# Mutating a minibinder against a Marinobacter DUF2384 protein

The site on this DUF2384 domain-containing protein from Marinobacter poses a mixed chemical problem. Its helices and an adjoining loop scatter positive and negative charges among nonpolar side chains, and a binder must cover the greasy patches without burying charges unpaired. All structures, and all gains, losses and ties reported here, come from computation rather than measurement.

Target sequence: MECTEGPSPAVPVDKAAVALKGFRHIMVQWGCTEAEQKQLLGLSQTEFDELTADKSAGMSGQVLQRISYLMGIARALDALYPSDDRAAERICKPTTDEPFCGLSPLAFMLADPQEGPRLTRRYFDWKAMT

Starting binder, the initial running best: NSVRVEVKEYTDSEGNSVRVEFEVRDGRVKIRRLIITVNGRTITREANLRAKEEDFKDFIILVLIDMELQFGMPEINPLIAILL

The predicted pose of the binder on its target:
């Protein structure tokens, strides 16, 4: 049996469960399918299935970081818009500003799960400050 | 336009604490800010997250997780633990 050590330690189960619950809440608000949810976290199908199963291995630190970026986007949208419906409309709306260049922020993140969430959070944090 | 601001505080046995200021409106909450004390240091974080009342503690935990990652502060984990 081959033992491999991953690049970061697994997130404690209880912490991962709350993070995943928050992620699912955001996904419902944004209207994301299961396939889109997997894509936003940058996971293989196997990794996603294991993460979402009640008895699977814990979440990686990298996945937790992506959830944290998405939470920050949700936070910035809540500061900018008076209702959940308006916030969800915004994340799905084609946007000419960089970095989106005509994609909606959601489509932009789906196209680049590695950097998209970080860049999108940076954009909305900046918008919420102005 | 009538907003009721409330406060809840959670403290561990080591003197670490999180104080949550939140707005209550029509069965929903908006978590405004967290004031945390860890290892004798106090940090204030503006959260501005809307949530259902039933998700209140989960969203506090999410804000703390974000703070841990943004500030590189693993000492926040004991506060997360008391909320879990």
């Amino acid at each position: 049996m081959e033992c491999t050590e991953g690049p970061s330690p697994a997130v404690p189960v209880d912490k991962a469960a709350v993070a995943l619950k928050g992620f699912r809440h955001i996904m419902v608000q944004w209207g994301c399918t299961e396939a889109e949810q997997k894509q936003l976290l940058g996971l293989s199908q196997t990794e996603f299935d294991e993460l979402t199963a009640d008895k699977s291995a814990g979440m990686s630190g990298q996945v937790l970081q992506r959830i944290s970026y998405l939470m920050g986007i949700a936070r910035a949208l809540d500061a900018l818009y008076p209702s959940d419906d308006r916030a969800a409309e915004r994340i799905c709306k084609p946007t000419t500003d960089e970095p989106f260049c005509g994609l909606s922020p959601l489509a932009f993140m789906l196209a680049d799960p590695q950097e998209g969430p970080r860049l999108t959070r940076r954009y909305f944090d900046w918008k919420a400050m102005t | 336009n009538s907003v009721r601001v409330e406060v809840k505080e959670y403290t561990d046995s080591e003197g670490n604490s999180v104080r949550v200021e939140f707005e209550v409106r029509d069965g929903r909450v908006k978590i405004r800010r967290l004031i945390i004390t860890v290892n004798g240091r106090t940090i204030t974080r503006e959260a501005n997250l809307r949530a259902k009342e039933e998700d209140f503690k989960d969203f506090i935990i999410l804000v703390l997780i974000d703070m841990e990652l943004q500030f590189g502060m693993p000492e926040i984990n004991p506060l997360i633990a008391i909320l879990l």

Each step mutates the running best, which is replaced only when a variant improves on it.

## Step 1: Arg28 to His and Asp66 to Thr

True or false: this variant is predicted to bind less tightly than the running best.

Result: True, much less tightly. Strand residue 28 loses its salt bridge to target Asp84. Helix residue 66 still touches target Ser68 and Met71, but loses its hydrogen bond to Ser68 and salt bridge to Arg121. Either mutation could be responsible.

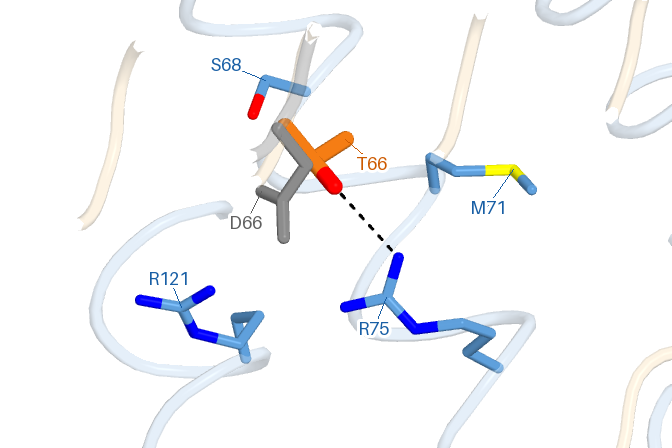
Asp66 to Thr, with the old side chain gray, the new one orange, and target Ser68, Met71, Arg75 and Arg121 blue. Throughout, dashed lines are the polar contacts of just the one model drawn; the text counts only contacts that most of the models share.

## Step 2: Arg50 to Lys and Asp58 to Arg

Is this variant a predicted upgrade or downgrade?

Result: A large downgrade. Strand residue Arg50 forms salt bridges with target Asp78 and Asp84 and hydrogen bonds with the backbone of Asp78, Tyr81 and Ser83. Lysine bonds only to the backbone of target Pro82. Meanwhile, helix residue 58 trades a salt bridge with target Lys21 for like-charge proximity. Both changes plausibly hurt.

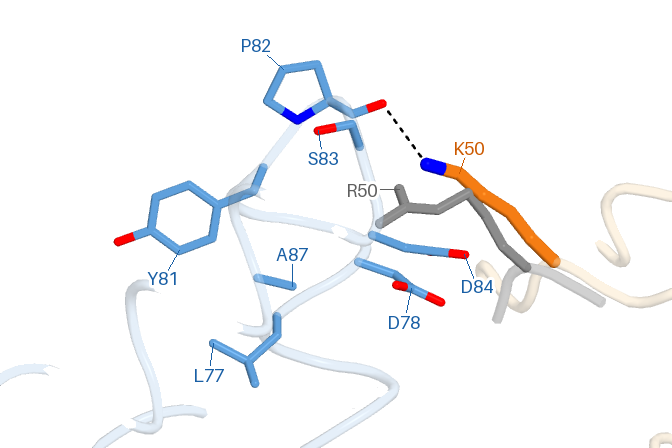
Arg50 to Lys, near target Asp78, Tyr81, Pro82, Ser83 and Asp84.

## Step 3: Val29 to Ala

Would you say this variant is predicted to improve on the running best?

Result: No, it is a step backward. Neither side chain at this strand position holds steady contact with the target, so the contacts do not explain the loss. Valine may support the binder's fold, since it favors strands more than alanine does.

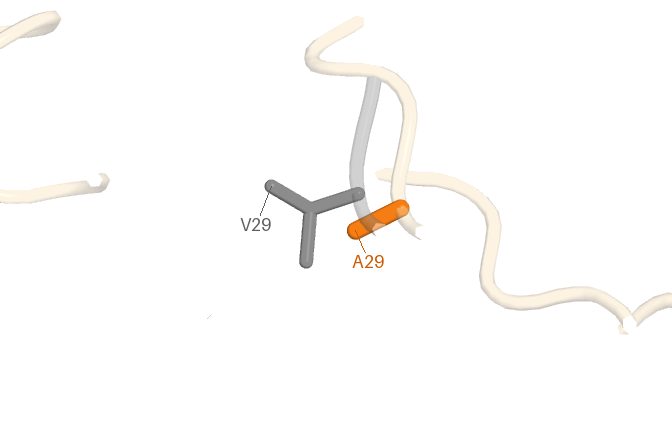
Val29 to Ala, with no target residue close enough to draw.

## Step 4: Leu69 to Met

Could this mutation give the binder a tighter predicted hold?

Result: No, the hold stays similar. In the binder's first helix, methionine keeps leucine's contact with target Leu64 and also reaches Gln65 and Ser68. Either nonpolar side chain seems adequate.

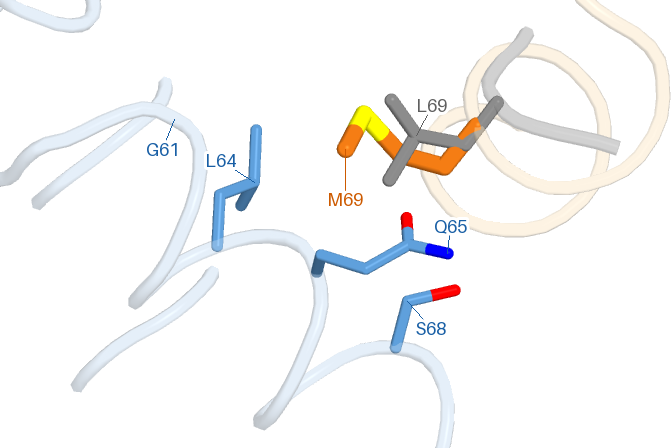
Leu69 to Met, near target Leu64, Gln65 and Ser68.

## Step 5: Arg50 to Met

Does this mutation leave predicted binding better or worse?

Result: Worse. Methionine only grazes target Asp78, and arginine's salt bridges and hydrogen bonds disappear. Length and flexibility apparently cannot replace a charged, hydrogen-donating tip.

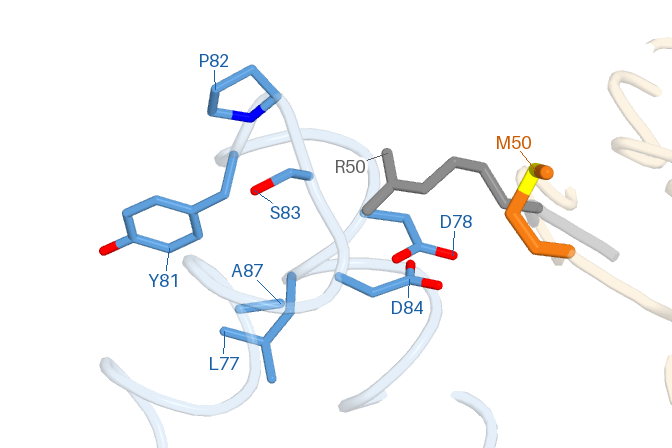
Arg50 to Met, near target Asp78, Tyr81, Ser83 and Asp84.

## Step 6: Arg50 to Leu

What happens to predicted binding when the binder carries this mutation?

Result: It probably deteriorates. Leucine merely brushes target His25, and binder Glu46 loses its backbone hydrogen bond to target Arg75. Hydrocarbon offers nothing to the aspartates that arginine pairs with.

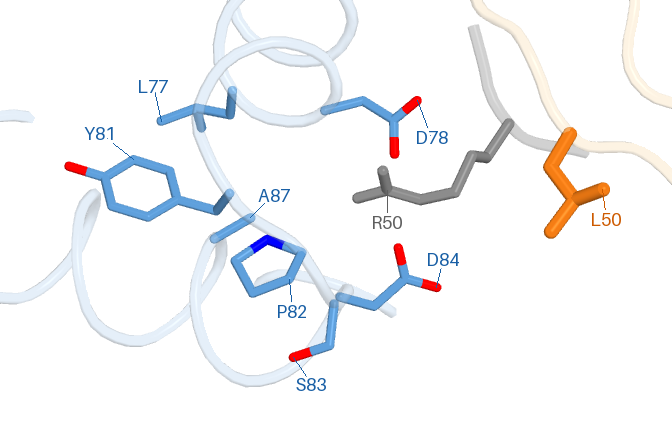
Arg50 to Leu, shown with target Asp78, Tyr81, Ser83 and Asp84.

## Step 7: Leu62 to Met

True or false: this variant is expected to bind less tightly than the running best.

Result: False; binding is roughly equal. From the first helix, leucine lightly touches target Val18, Ala19, Gly22 and Met71. Methionine sits more firmly against Val18, Ala19 and Met71, without evident benefit.

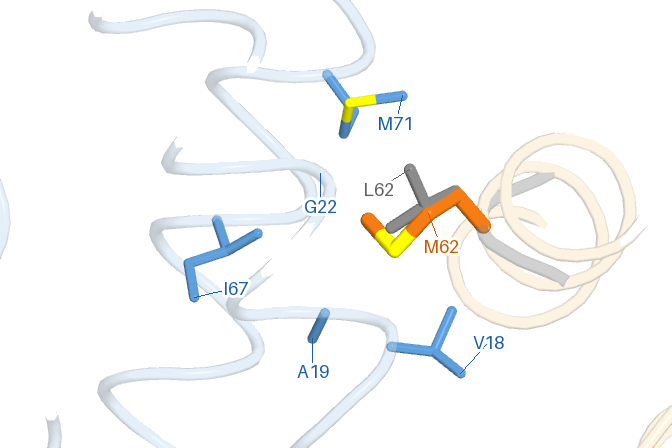
Leu62 to Met, near target Val18, Ala19, Gly22 and Met71.

## Step 8: Asp55 to Phe

For predicted binding, is this an upgrade or a downgrade?

Result: Neither; a sideways move. This loop residue exchanges a salt bridge with target Lys21 for ring contacts with Lys21 and His25. The new packing may offset the lost charge pair.

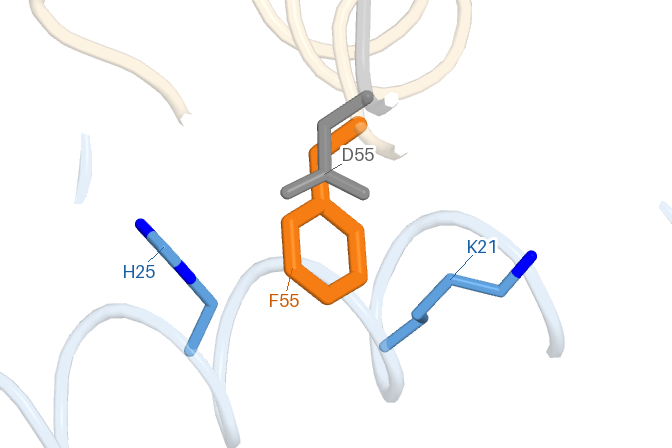
Asp55 to Phe, near target Lys21 and His25.

## Step 9: Glu68 to Phe

Is this variant predicted to be an improvement on the running best?

Result: No, it is roughly equal. The helix glutamate's salt bridge to target Lys15 goes, and phenylalanine finds no lasting contact. That charge pair seems dispensable.

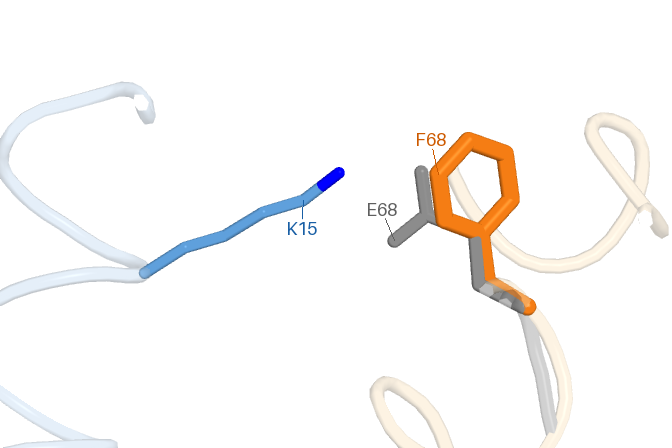
Glu68 to Phe, near target Lys15.

## Step 10: Lys52 to Pro

Could this mutation tighten the modelled hold on the target?

Result: Yes, the hold is tighter. Lysine has no steady target contact, whereas proline rests against target His25. Its ring may also stiffen this stretch of the binder's fifth strand. Pro52 is carried forward in the new running best.

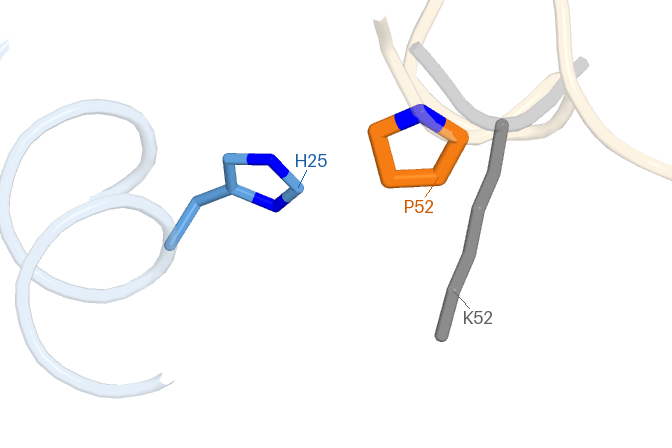
Lys52 to Pro, near target His25.

## Step 11: Leu49 to Asp

Is predicted binding better or worse with this mutation?

Result: Much worse. Leucine, on the fifth strand, lies against target Met71 and Arg75; aspartate holds neither, despite Arg75's opposite charge. Neighboring binder Arg50 also loses hydrogen bonds to target Asp78 and Ser83. Nonpolar packing here probably helps seat the strand.

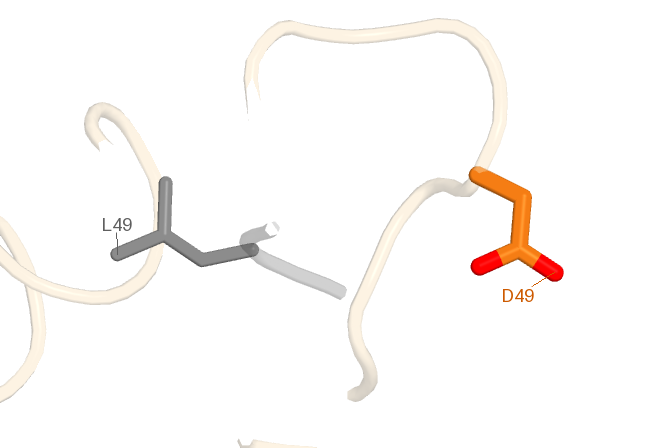
Leu49 to Asp, with the old binder laid onto the new pose and no target residue close enough to draw.

## Step 12: Asp66 to Glu

What does this mutation do to computed binding?

Result: It probably stays level. The longer acid gives up the hydrogen bond to target Ser68, keeps the salt bridge to Arg121 and adds one to Arg75. Charge may matter more here than exact length.

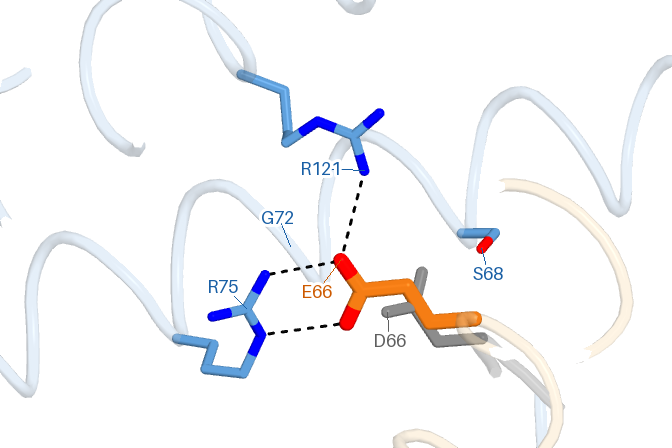
Asp66 to Glu, near target Ser68, Arg75 and Arg121.

## Step 13: Arg50 to Asp

True or false: this variant is predicted to bind less tightly than the running best.

Result: True, far less tightly. Arginine's whole network vanishes, and binder Pro52 loses contact with target His25. Aspartate is likely repelled by target Asp78 and Asp84, which could explain why it fares worse than methionine or leucine.

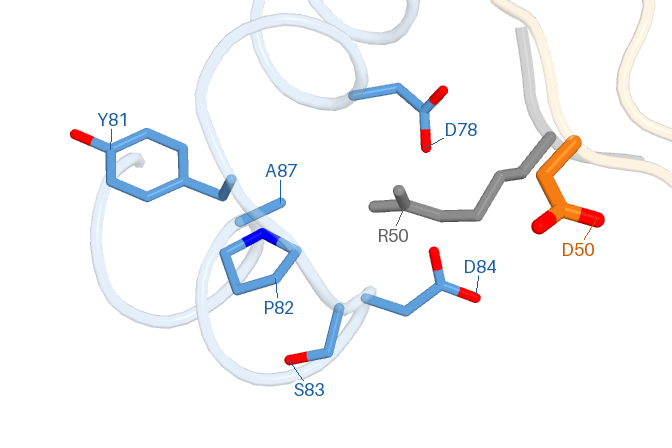
Arg50 to Asp, shown with target Asp78, Tyr81, Ser83 and Asp84.

## Step 14: Asp66 to Pro

Is this variant an expected upgrade or downgrade?

Result: A large downgrade. The complex cannot be modelled reliably, so the new contacts are unknown. Proline lacks the charge that pairs with target Arg121 and, having no backbone NH, probably disrupts the binder's helix.

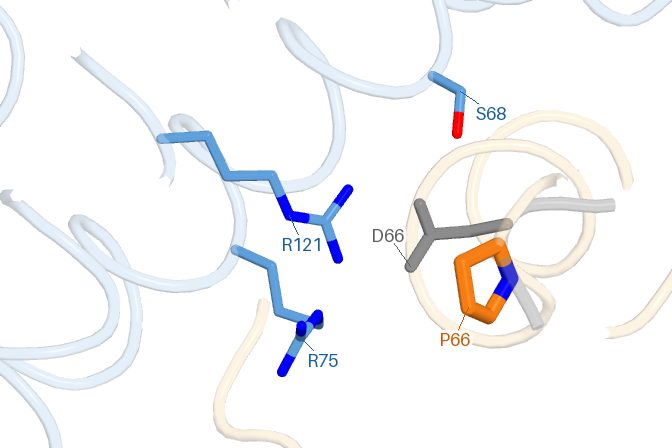
Asp66 to Pro, with the variant laid onto the earlier design's pose, beside target Ser68, Arg75 and Arg121.

## Step 15: Gln70 to Val and Leu84 to His

Would you expect the predictions to favor this variant over the running best?

Result: No, it is a step backward. At helix position 70, valine keeps contact with target Tyr69 but loses glutamine's hydrogen bond to Ser68 and contact with Arg121. At the binder's tail, histidine loses leucine's contact with target Asp14. The two effects cannot be separated.

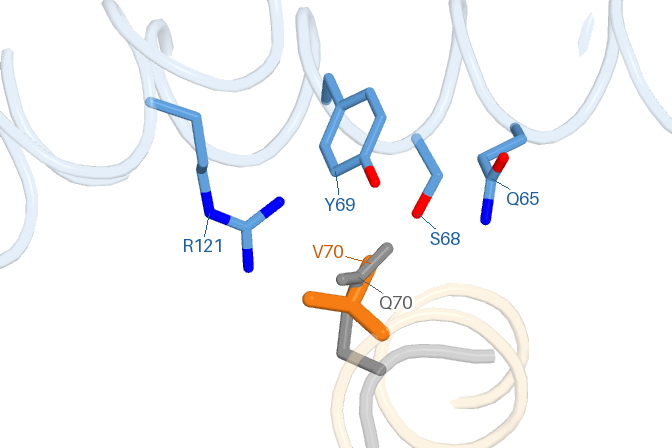
Gln70 to Val, near target Gln65, Ser68, Tyr69 and Arg121.

## Step 16: Ala47 to Trp

Could this mutation give a tighter predicted hold?

Result: No, a much looser one. Alanine, in a loop, only skims target Arg75, while tryptophan presses against Met71 and Arg75. However, binder Leu49 loses target Arg75, and binder Arg50 loses its hydrogen bond to target Ser83. The bulky ring seems to displace more useful contacts.

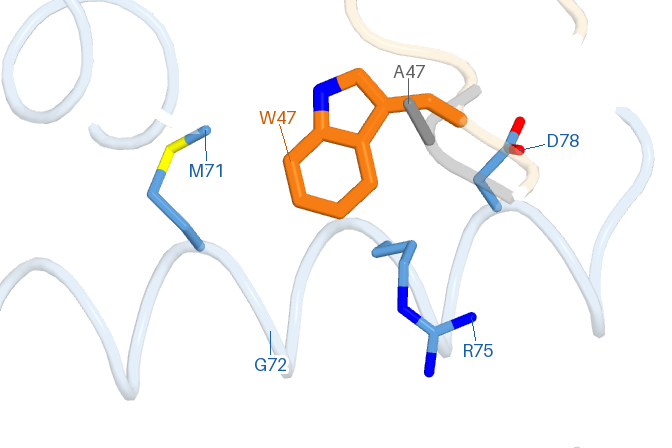
Ala47 to Trp, with the old binder laid onto the new pose, near target Met71, Arg75 and Asp78.

## Step 17: Arg50 to Ile and Ile65 to His

Do these mutations leave modelled binding better or worse?

Result: Much worse. Ile50 touches target Asp78 and makes a backbone hydrogen bond to His25, but forms no salt bridges. In the helix, His65 only grazes target Lys15 and Leu64, which isoleucine sits snugly against. Losing Arg50 hurts on its own, so histidine's share is uncertain.

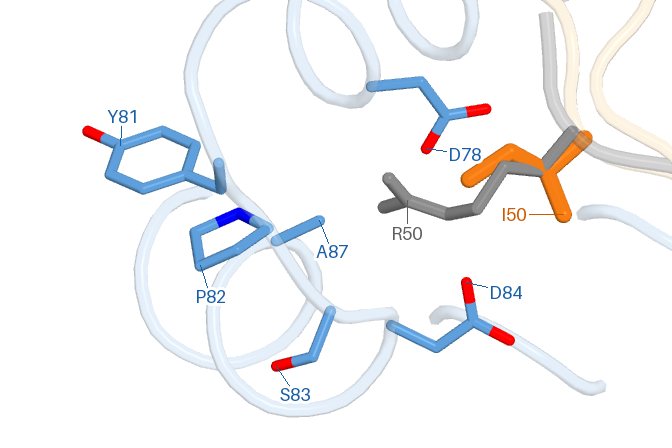
Arg50 to Ile, near target Asp78, Tyr81, Ser83 and Asp84.

## Step 18: Ala47 to Val and Ile82 to Glu

What happens to predicted binding when the binder carries both mutations?

Result: It probably improves. Val47 nestles against target Arg75 and makes a backbone hydrogen bond to it, while binder Leu49 gains contact with target Ala74. Position 82, in the second helix, has no steady target contact before or after. Valine may fit where tryptophan crowds, but neither mutation is tested alone. Both are carried forward.

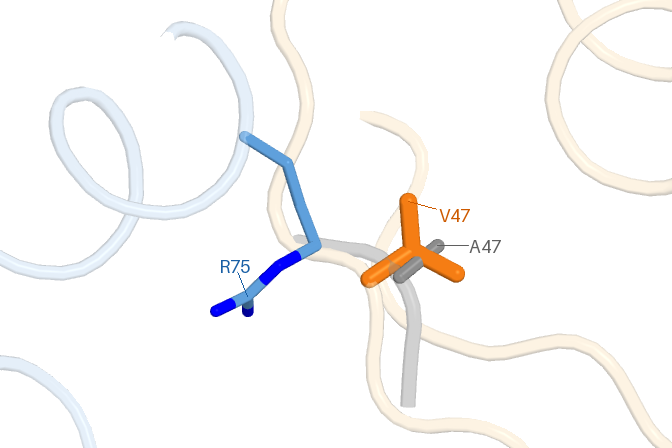
Ala47 to Val, near target Arg75.

## What this target wants from a binder

The best design overall combines Lys52 to Pro, Ala47 to Val and Ile82 to Glu. It is predicted to bind far better than the start, with a confidently modelled interface.

Final sequence: NSVRVEVKEYTDSEGNSVRVEFEVRDGRVKIRRLIITVNGRTITREVNLRAPEEDFKDFIILVLIDMELQFGMPEINPLIAELL

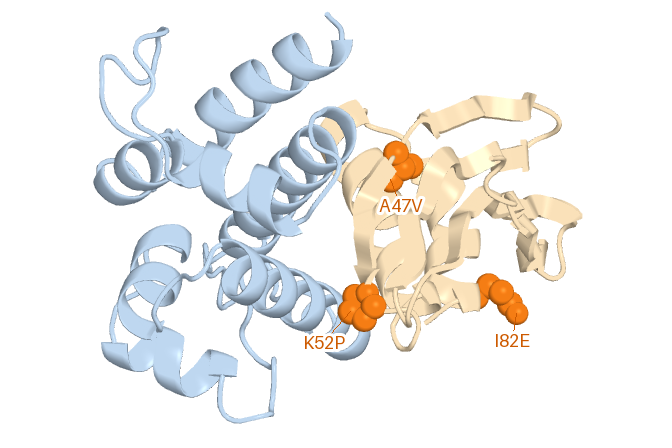
The final complex, with the target pale blue, the binder pale orange, and side chains that differ from the start as orange spheres.

The predictions favor a binder anchored by its fifth strand. Arg50 pairs with target Asp78 and Asp84 and bonds to the nearby backbone, and every variant replacing it falls behind. Beside it, they favor nonpolar Leu49 against target Met71 and Arg75, Pro52 against target His25, and a modest side chain at 47, with valine supported only in combination with Glu82.

On the binder's first helix, the predictions favor an acid at 66 facing target Arg121. Leucine and methionine serve about equally at 62 and 69, and the salt bridges from 55 and 68 can each be given up. Keeping binder Arg28, Asp58, Ile65, Gln70 and Leu84 looks prudent, though each is changed only alongside another mutation.

The predictions disfavor aspartate at 49 or 50, tryptophan at 47, proline at 66 and alanine at 29. Extra contacts alone do not assure a predicted gain, especially when they come at the expense of those made by Leu49 and Arg50.